Client: The target is a CopG family transcriptional regulator from Paraburkholderia. Its binding site combines helices, a short strand and loops.

The target sequence is: MDRIFMTREEAIRILIEAHESVSGRTAATLIRSSADRSARLEALDRLLLDVRAGRVDEFRTWPEDSTCVSITD

The starting minibinder, of 92 residues, is: SEIRRYYLSISRELRRRFEEVVRRANEKSAEVFRRAERAYEEAMELNRQVIEYSEAHPGVDDEELRRLIERAARAVIFLEMLMKAALRRARA

The predicted pose of the binder on its target:
Amino acid sequence: MDRIFMTREEAIRILIEAHESVSGRTAATLIRSSADRSARLEALDRLLLDVRAGRVDEFRTWPEDSTCVSITD
Amino acid sequence: SEIRRYYLSISRELRRRFEEVVRRANEKSAEVFRRAERAYEEAMELNRQVIEYSEAHPGVDDEELRRLIERAARAVIFLEMLMKAALRRARA
Repeated sequence: MDRIFMTREEAIRILIEAHESVSGRTAATLIRSSADRSARLEALDRLLLDVRAGRVDEFRTWPEDSTCVSITD
Repeated sequence: SEIRRYYLSISRELRRRFEEVVRRANEKSAEVFRRAERAYEEAMELNRQVIEYSEAHPGVDDEELRRLIERAARAVIFLEMLMKAALRRARA
């Protein structure tokens, strides 16, 4: 498993950017059903809250990602 | 086609942004940059596969096209995440 180390602030910013990408800023965000998109956005929102609260110190944006973000600071 | 034009446009923008990451890479960003490089190669390849599949099956919206599009989207999001992190570390 590959890891990327970053600060909590960096991780929060990255999750916000992922949320914006899923919300359809590009037509290629590609989750074609409104229900599927909403579920993914909700999962990102929950992860963001957990990271902000300090409950999570490592995460993957998608379950299939081979790289994990690890928070260090 | 609409799909080809869209994915070529995304790939062109990703290339431009990735070239900036390369130009600014330094010791502070090296770990993230190596991962961004692998992610760039994967995202570009998946965008190409979407185009190729779409053109081999014109007008078809099947489960395989949807899976390829979803894989490409995840790869692009992951790449964008890494490029921004690499630039932040290079400036630190």

How do they meet?

Consultant: Mostly through the binder's third helix. All structures and binding effects here are computed, not measured.

Client: Round one changes the binder's R to N at position 35. What happens?

Consultant: The variant is a poorer predicted binder. On helix 2, R35 hydrogen-bonds to the backbone of target R3 and rests against I4. Asparagine may be too short to do the same, but its placement is uncertain. The start remains the incumbent, our best design so far.

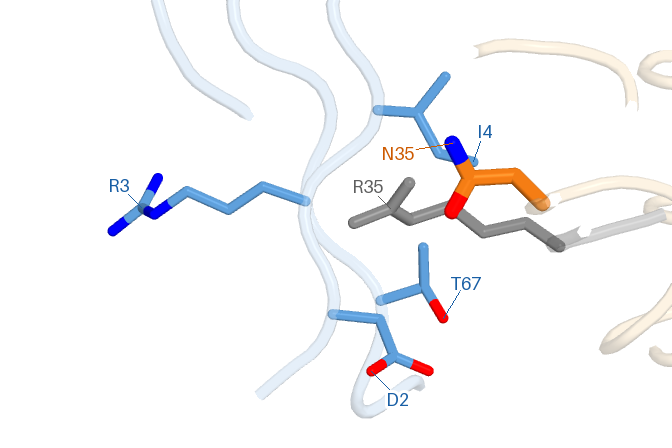
R to N at position 35 near target D2, R3, I4 and T67, with the old side chain gray, the new one orange and target residues blue. In every panel, a dashed line is a polar contact in that particular model; the description keeps to bonds found in a majority of the models.

Client: What about I to Y at position 77?

Consultant: The predicted effect is negative. I77, on helix 3, nestles among target A18, S21, V22 and W62. There is no reliable model of the tyrosine, though its ring plausibly crowds this largely nonpolar pocket. Isoleucine stays.

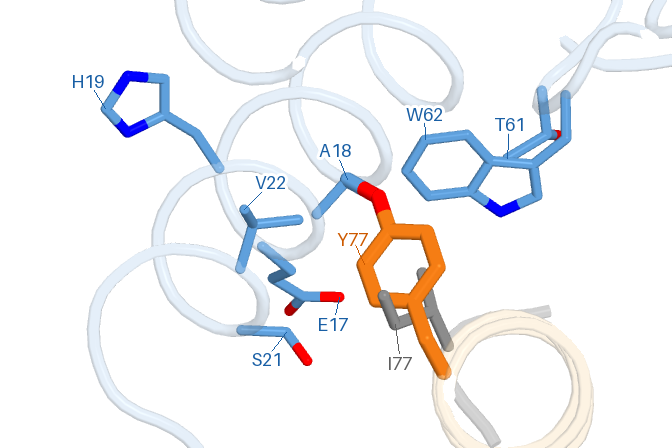
I to Y at position 77, with target A18, S21, V22 and W62.

Client: And Y to R at position 6?

Consultant: That is predicted to boost binding, and it becomes the incumbent. On helix 1, tyrosine lies against target T26, whereas arginine only grazes T29. Binder I69 also gains contact with target R32, so the benefit may be indirect.

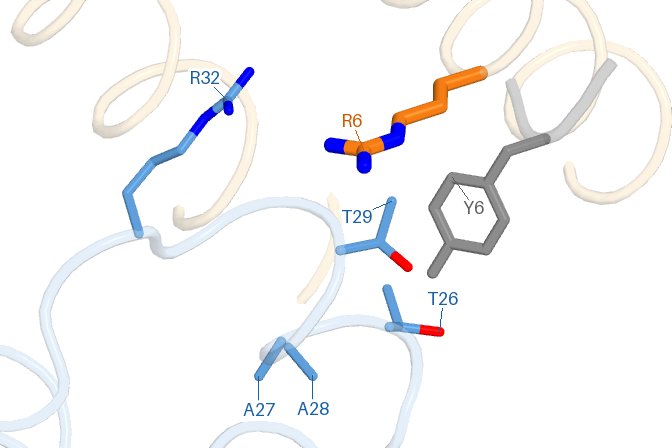
Y to R at position 6, with target T26, T29 and R32.

Client: Round four is I to Y at position 3.

Consultant: Predicted binding is essentially unchanged, so the incumbent stands. This helix 1 isoleucine has no consistent partner, and tyrosine just brushes target R32, while binder F78 loses contact with target T67. The position seems peripheral.

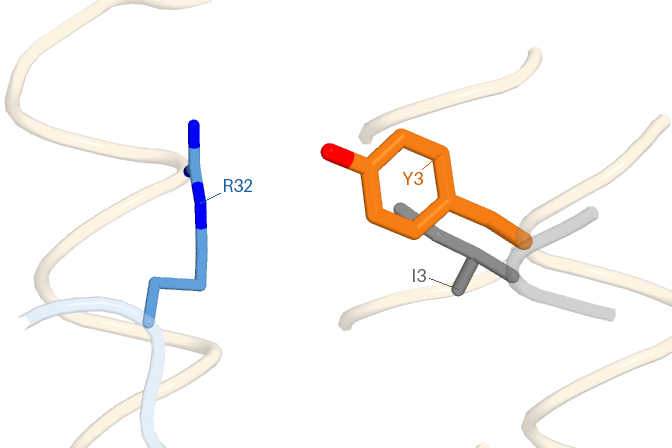
I to Y at position 3, with target R32.

Client: How about I to N at position 10, together with R to E at position 35?

Consultant: The pair makes a much poorer predicted binder and is dropped. I10, on helix 1, has a hydrophobic contact with target L30, and R35 engages target R3 and I4. Neither replacement can be placed reliably. Asparagine may suit leucine badly, and glutamate may repel target D2, but their effects cannot be separated.

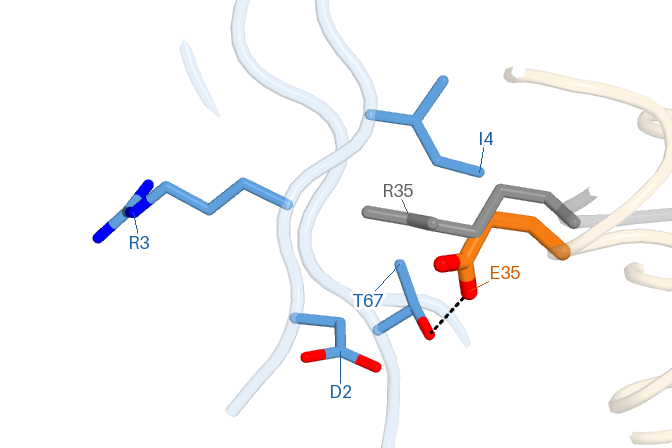
R to E at position 35, with target D2, R3, I4 and T67.

Client: What does R to N at position 74 do?

Consultant: Its predicted effect is strongly positive, giving a new incumbent. On helix 3, arginine leans on target W62 and forms a salt bridge with E64. Asparagine gives up that bridge, keeps W62 and hydrogen-bonds to target R40. A compact, neutral amide probably suits the space beside R40 better than another positive charge. An unfavorable approach between binder E70 and target D36 also disappears in this model.

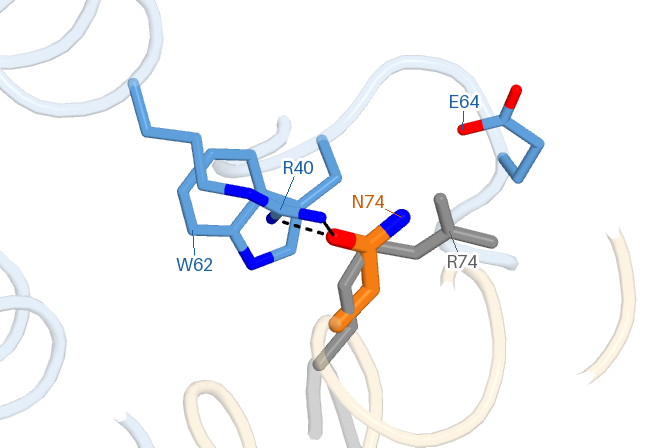
R to N at position 74, with target R40, W62 and E64.

Client: Round seven is L to H at position 82.

Consultant: It is predicted to diminish binding sharply, so leucine stays. L82, on helix 3, touches I4 on the target's strand. Histidine's position is unresolved, but a polar ring is presumably a worse partner for that hydrocarbon side chain.

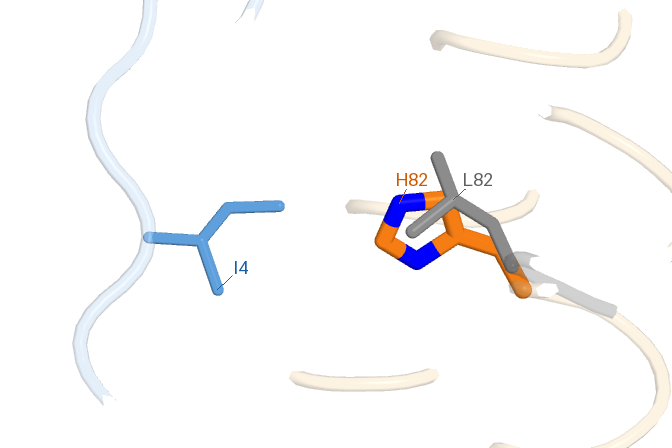
L to H at position 82, with target I4.

Client: And R to Y at position 89?

Consultant: This is a far poorer predicted binder than the incumbent. Near the end of helix 3, R89 hydrogen-bonds to the backbone of target F5 and pairs with E10's negative charge. The variant has no dependable structure, but tyrosine cannot supply that salt bridge, which may explain the loss.

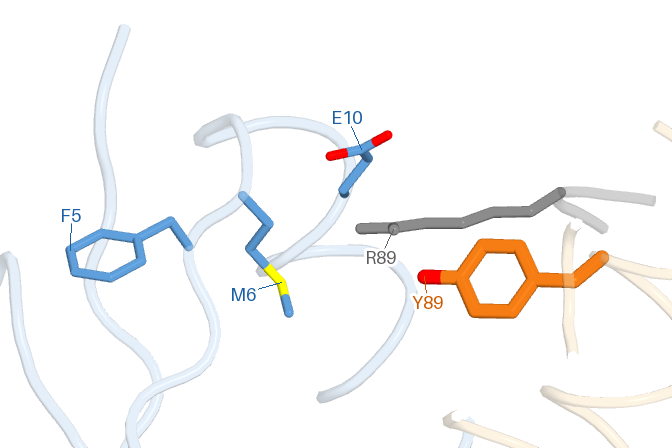
R to Y at position 89, with target F5, M6 and E10.

Client: What comes of D to E at position 61?

Consultant: The predicted effect is about neutral, and aspartate stays. This binder loop residue forms a salt bridge with target R32, which the longer glutamate only skims. That suggests the bridge's exact geometry matters little.

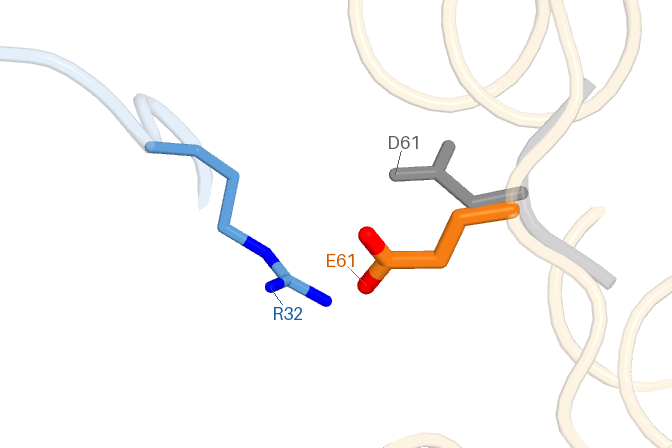
D to E at position 61, with target R32.

Client: Round ten combines D to E at position 61 with L to V at position 82.

Consultant: Together they are predicted to diminish binding greatly, and neither is kept. Here E61 preserves the bridge to target R32, but valine scarcely reaches leucine's partner, target I4. Binder E31 also loses its hydrogen bond to the backbone of target F5. Since the loop edit alone changes little, the shorter valine is the likelier cause.

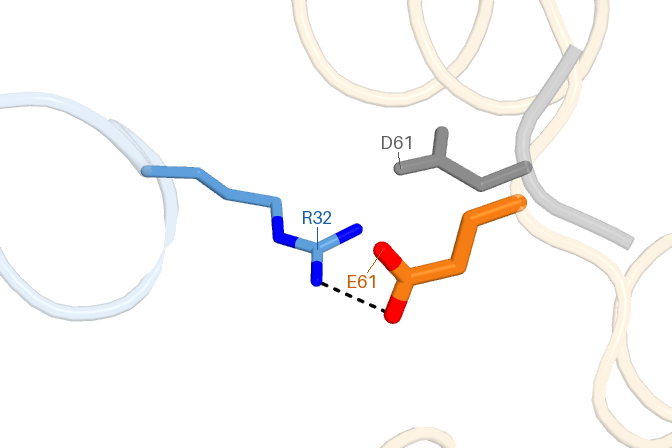
D to E at position 61, shown beside target R32.

Client: What about M to E at position 81 with R to I at position 89?

Consultant: The predicted effect is strongly negative, so the incumbent holds. M81, on helix 3, sits among target I14, A18 and T61, while R89 bonds to target F5 and E10. The new contacts are uncertain. Burying a charge at 81 could be costly, as could removing the polar links at 89.

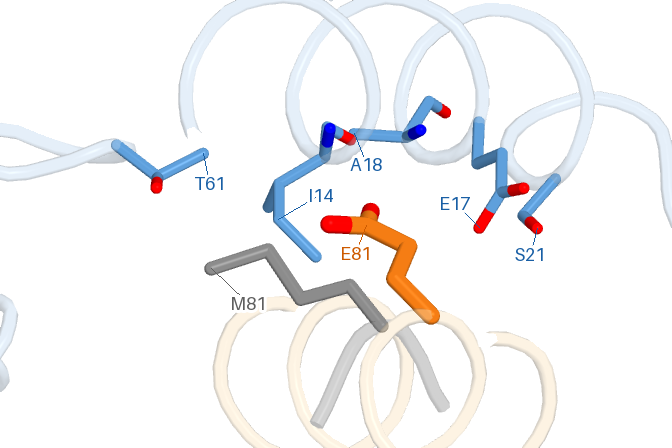
M to E at position 81, with target I14, A18 and T61.

Client: And E to W at position 80 with L to K at position 82?

Consultant: That gives a much poorer predicted binder, which is set aside. On helix 3, E80 hydrogen-bonds to target S21 and touches T26, while L82 meets target I4. With no trustworthy arrangement for the variant, I can only suggest that tryptophan's bulk, lysine's charge beside I4, or both fit badly.

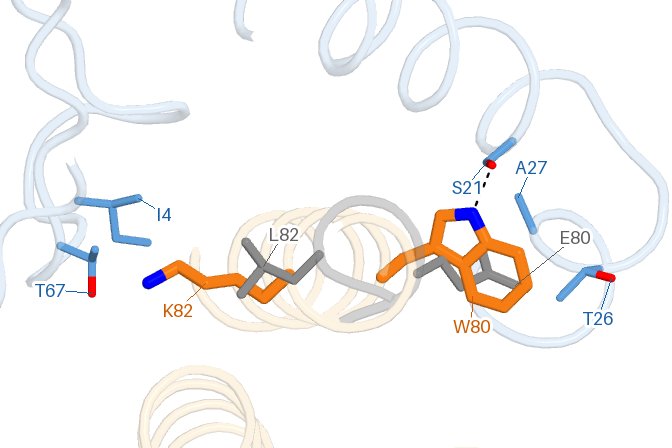
E to W at position 80 and L to K at position 82, with target I4, S21 and T26.

Client: Round thirteen is E to D at position 80.

Consultant: The edit is predicted to diminish binding substantially, so glutamate stays. Aspartate retains the charge and the hydrogen bond to target S21 but loses T26, and binder I77 loses target A18. Glutamate's extra carbon apparently allows the bond while preserving the surrounding packing.

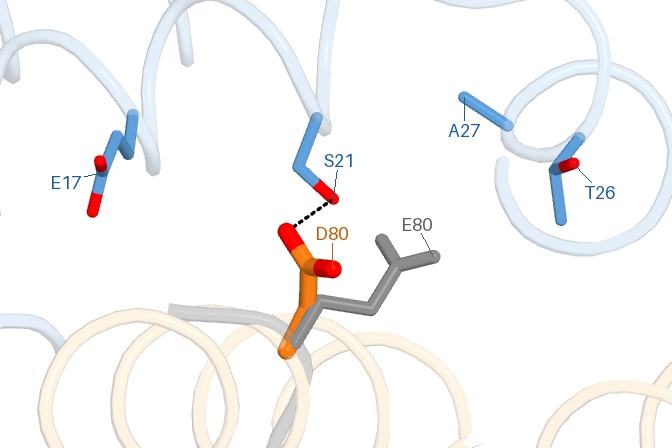
E to D at position 80, with target S21, T26 and A27.

Client: How do L to Y at position 14 and R to Q at position 66 fare together?

Consultant: The variant is a comparable predicted binder, and neither edit is carried forward. Leucine and tyrosine on helix 1 both make only glancing contact with target T26. On helix 3, glutamine removes a positive charge near target R32 without finding a partner, and binder E70 gains a backbone hydrogen bond with target R40. These apparent advantages bring no clear gain.

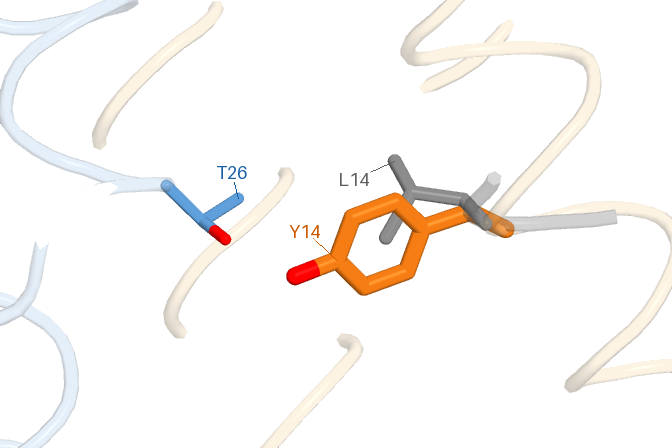
L to Y at position 14, with target T26.

Client: What about Y to N at position 7 with R to A at position 35?

Consultant: This is a far better predicted binder and becomes the incumbent. On helix 1, tyrosine's packing against target L30 dwindles to a light touch with asparagine. R35 by now rests against target D2, I4 and T67, of which alanine keeps only T67. Elsewhere, binder I69 gains target L30, binder V76 gains target T26, and binder E70 forms a backbone hydrogen bond with target R40. Smaller side chains may let helix 3 settle more snugly, though neither edit can take the credit alone.

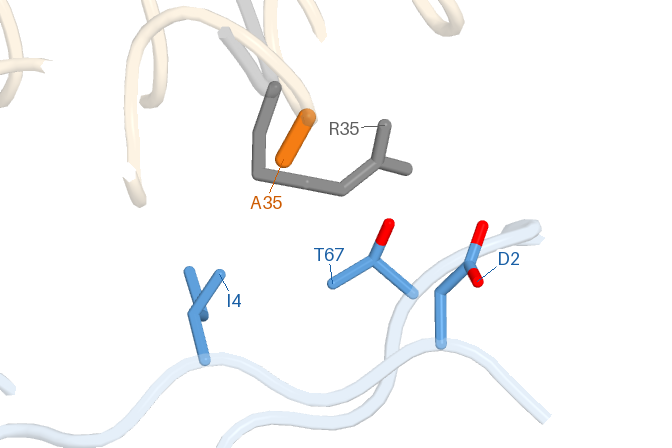
R to A at position 35, with target D2, I4 and T67.

Client: And I to M at position 77?

Consultant: The predicted effect is large and negative, so isoleucine remains. It contacts target A18, S21, V22, A27 and W62, while methionine keeps V22 and W62 and extends toward R40. Binder A35 shifts from target T67 to I4, and binder R71 picks up target E64, but binder L14 loses target T26 and the E70 backbone bond goes. The pocket seems to prefer a compact, branched shape.

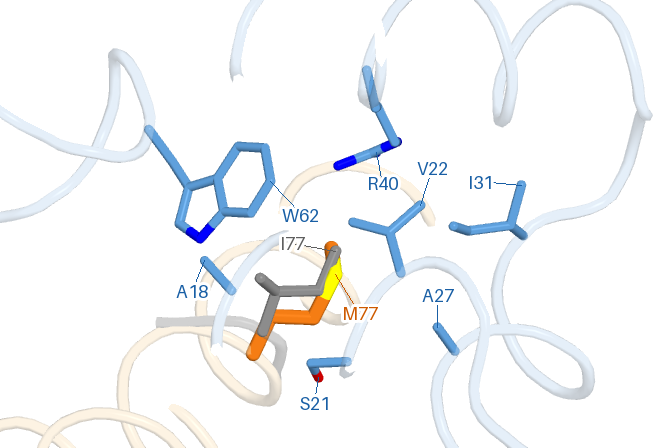
I to M at position 77, with target A18, S21, V22, A27, R40 and W62.

Client: Round seventeen is I to Q at position 69.

Consultant: Predicted binding stays about level, and the incumbent stands. This helix 3 isoleucine lies against target L30 and R32. Glutamine loses L30 but keeps R32 and adds a hydrogen bond to it. Binder R66 also gains contact with that arginine, while binder V76 and I77 lose target T26 and S21, respectively. The gains and losses may cancel.

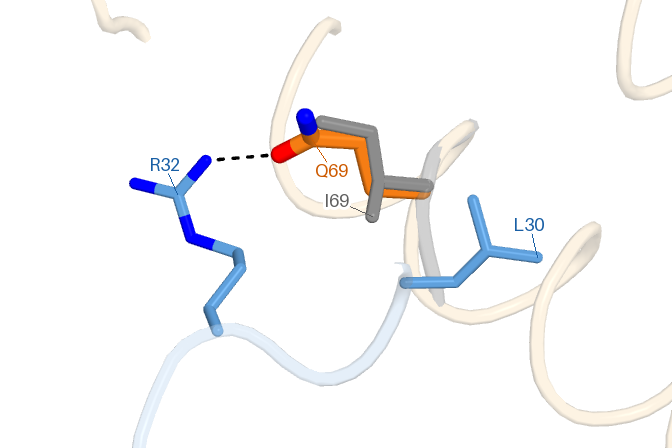
I to Q at position 69, with target L30 and R32.

Client: Which design is best overall?

Consultant: The one from round fifteen, a far better predicted binder than the start, with a confidently modelled interface. It carries Y to R at position 6, Y to N at position 7, R to A at position 35 and R to N at position 74.

Its sequence is: SEIRRRNLSISRELRRRFEEVVRRANEKSAEVFRAAERAYEEAMELNRQVIEYSEAHPGVDDEELRRLIERAANAVIFLEMLMKAALRRARA

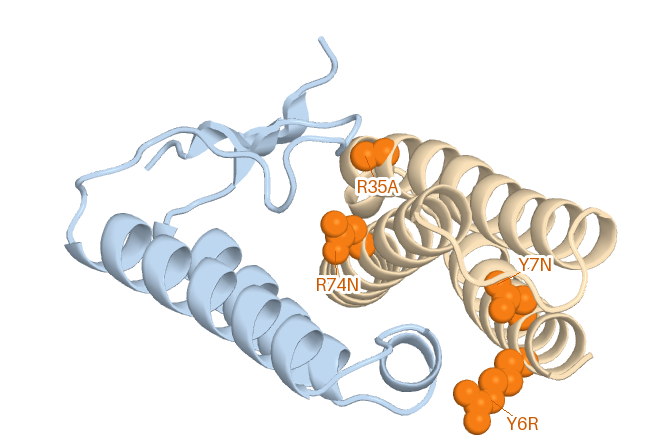
The final complex, with the target pale blue, the binder pale orange and side chains that differ from the start as orange spheres.

Client: So what does this target want from a binder?

Consultant: The predictions favor a closely fitted third helix. Branched I77 fills the pocket around target A18, V22 and W62, with nonpolar M81 beside target I14, although position 81 is never edited alone. Leucine is preferred at 82, even though its contact with target I4 is not evident in the final model.

Around that core, they favor E80 reaching target S21, neutral N74 beside target R40 and W62, and positive R89 linking target F5 and E10. Smaller residues at binder positions 7 and 35 do well as a pair, while 3, 14, 61, 66 and 69 tolerate the edits tried.

They argue against tyrosine or methionine at 77, shorter or polar residues at 82, asparagine at 35 and losing arginine at 89. Even conservative swaps, such as aspartate at 80, can greatly diminish predicted binding, so length and shape appear to matter alongside charge and polarity.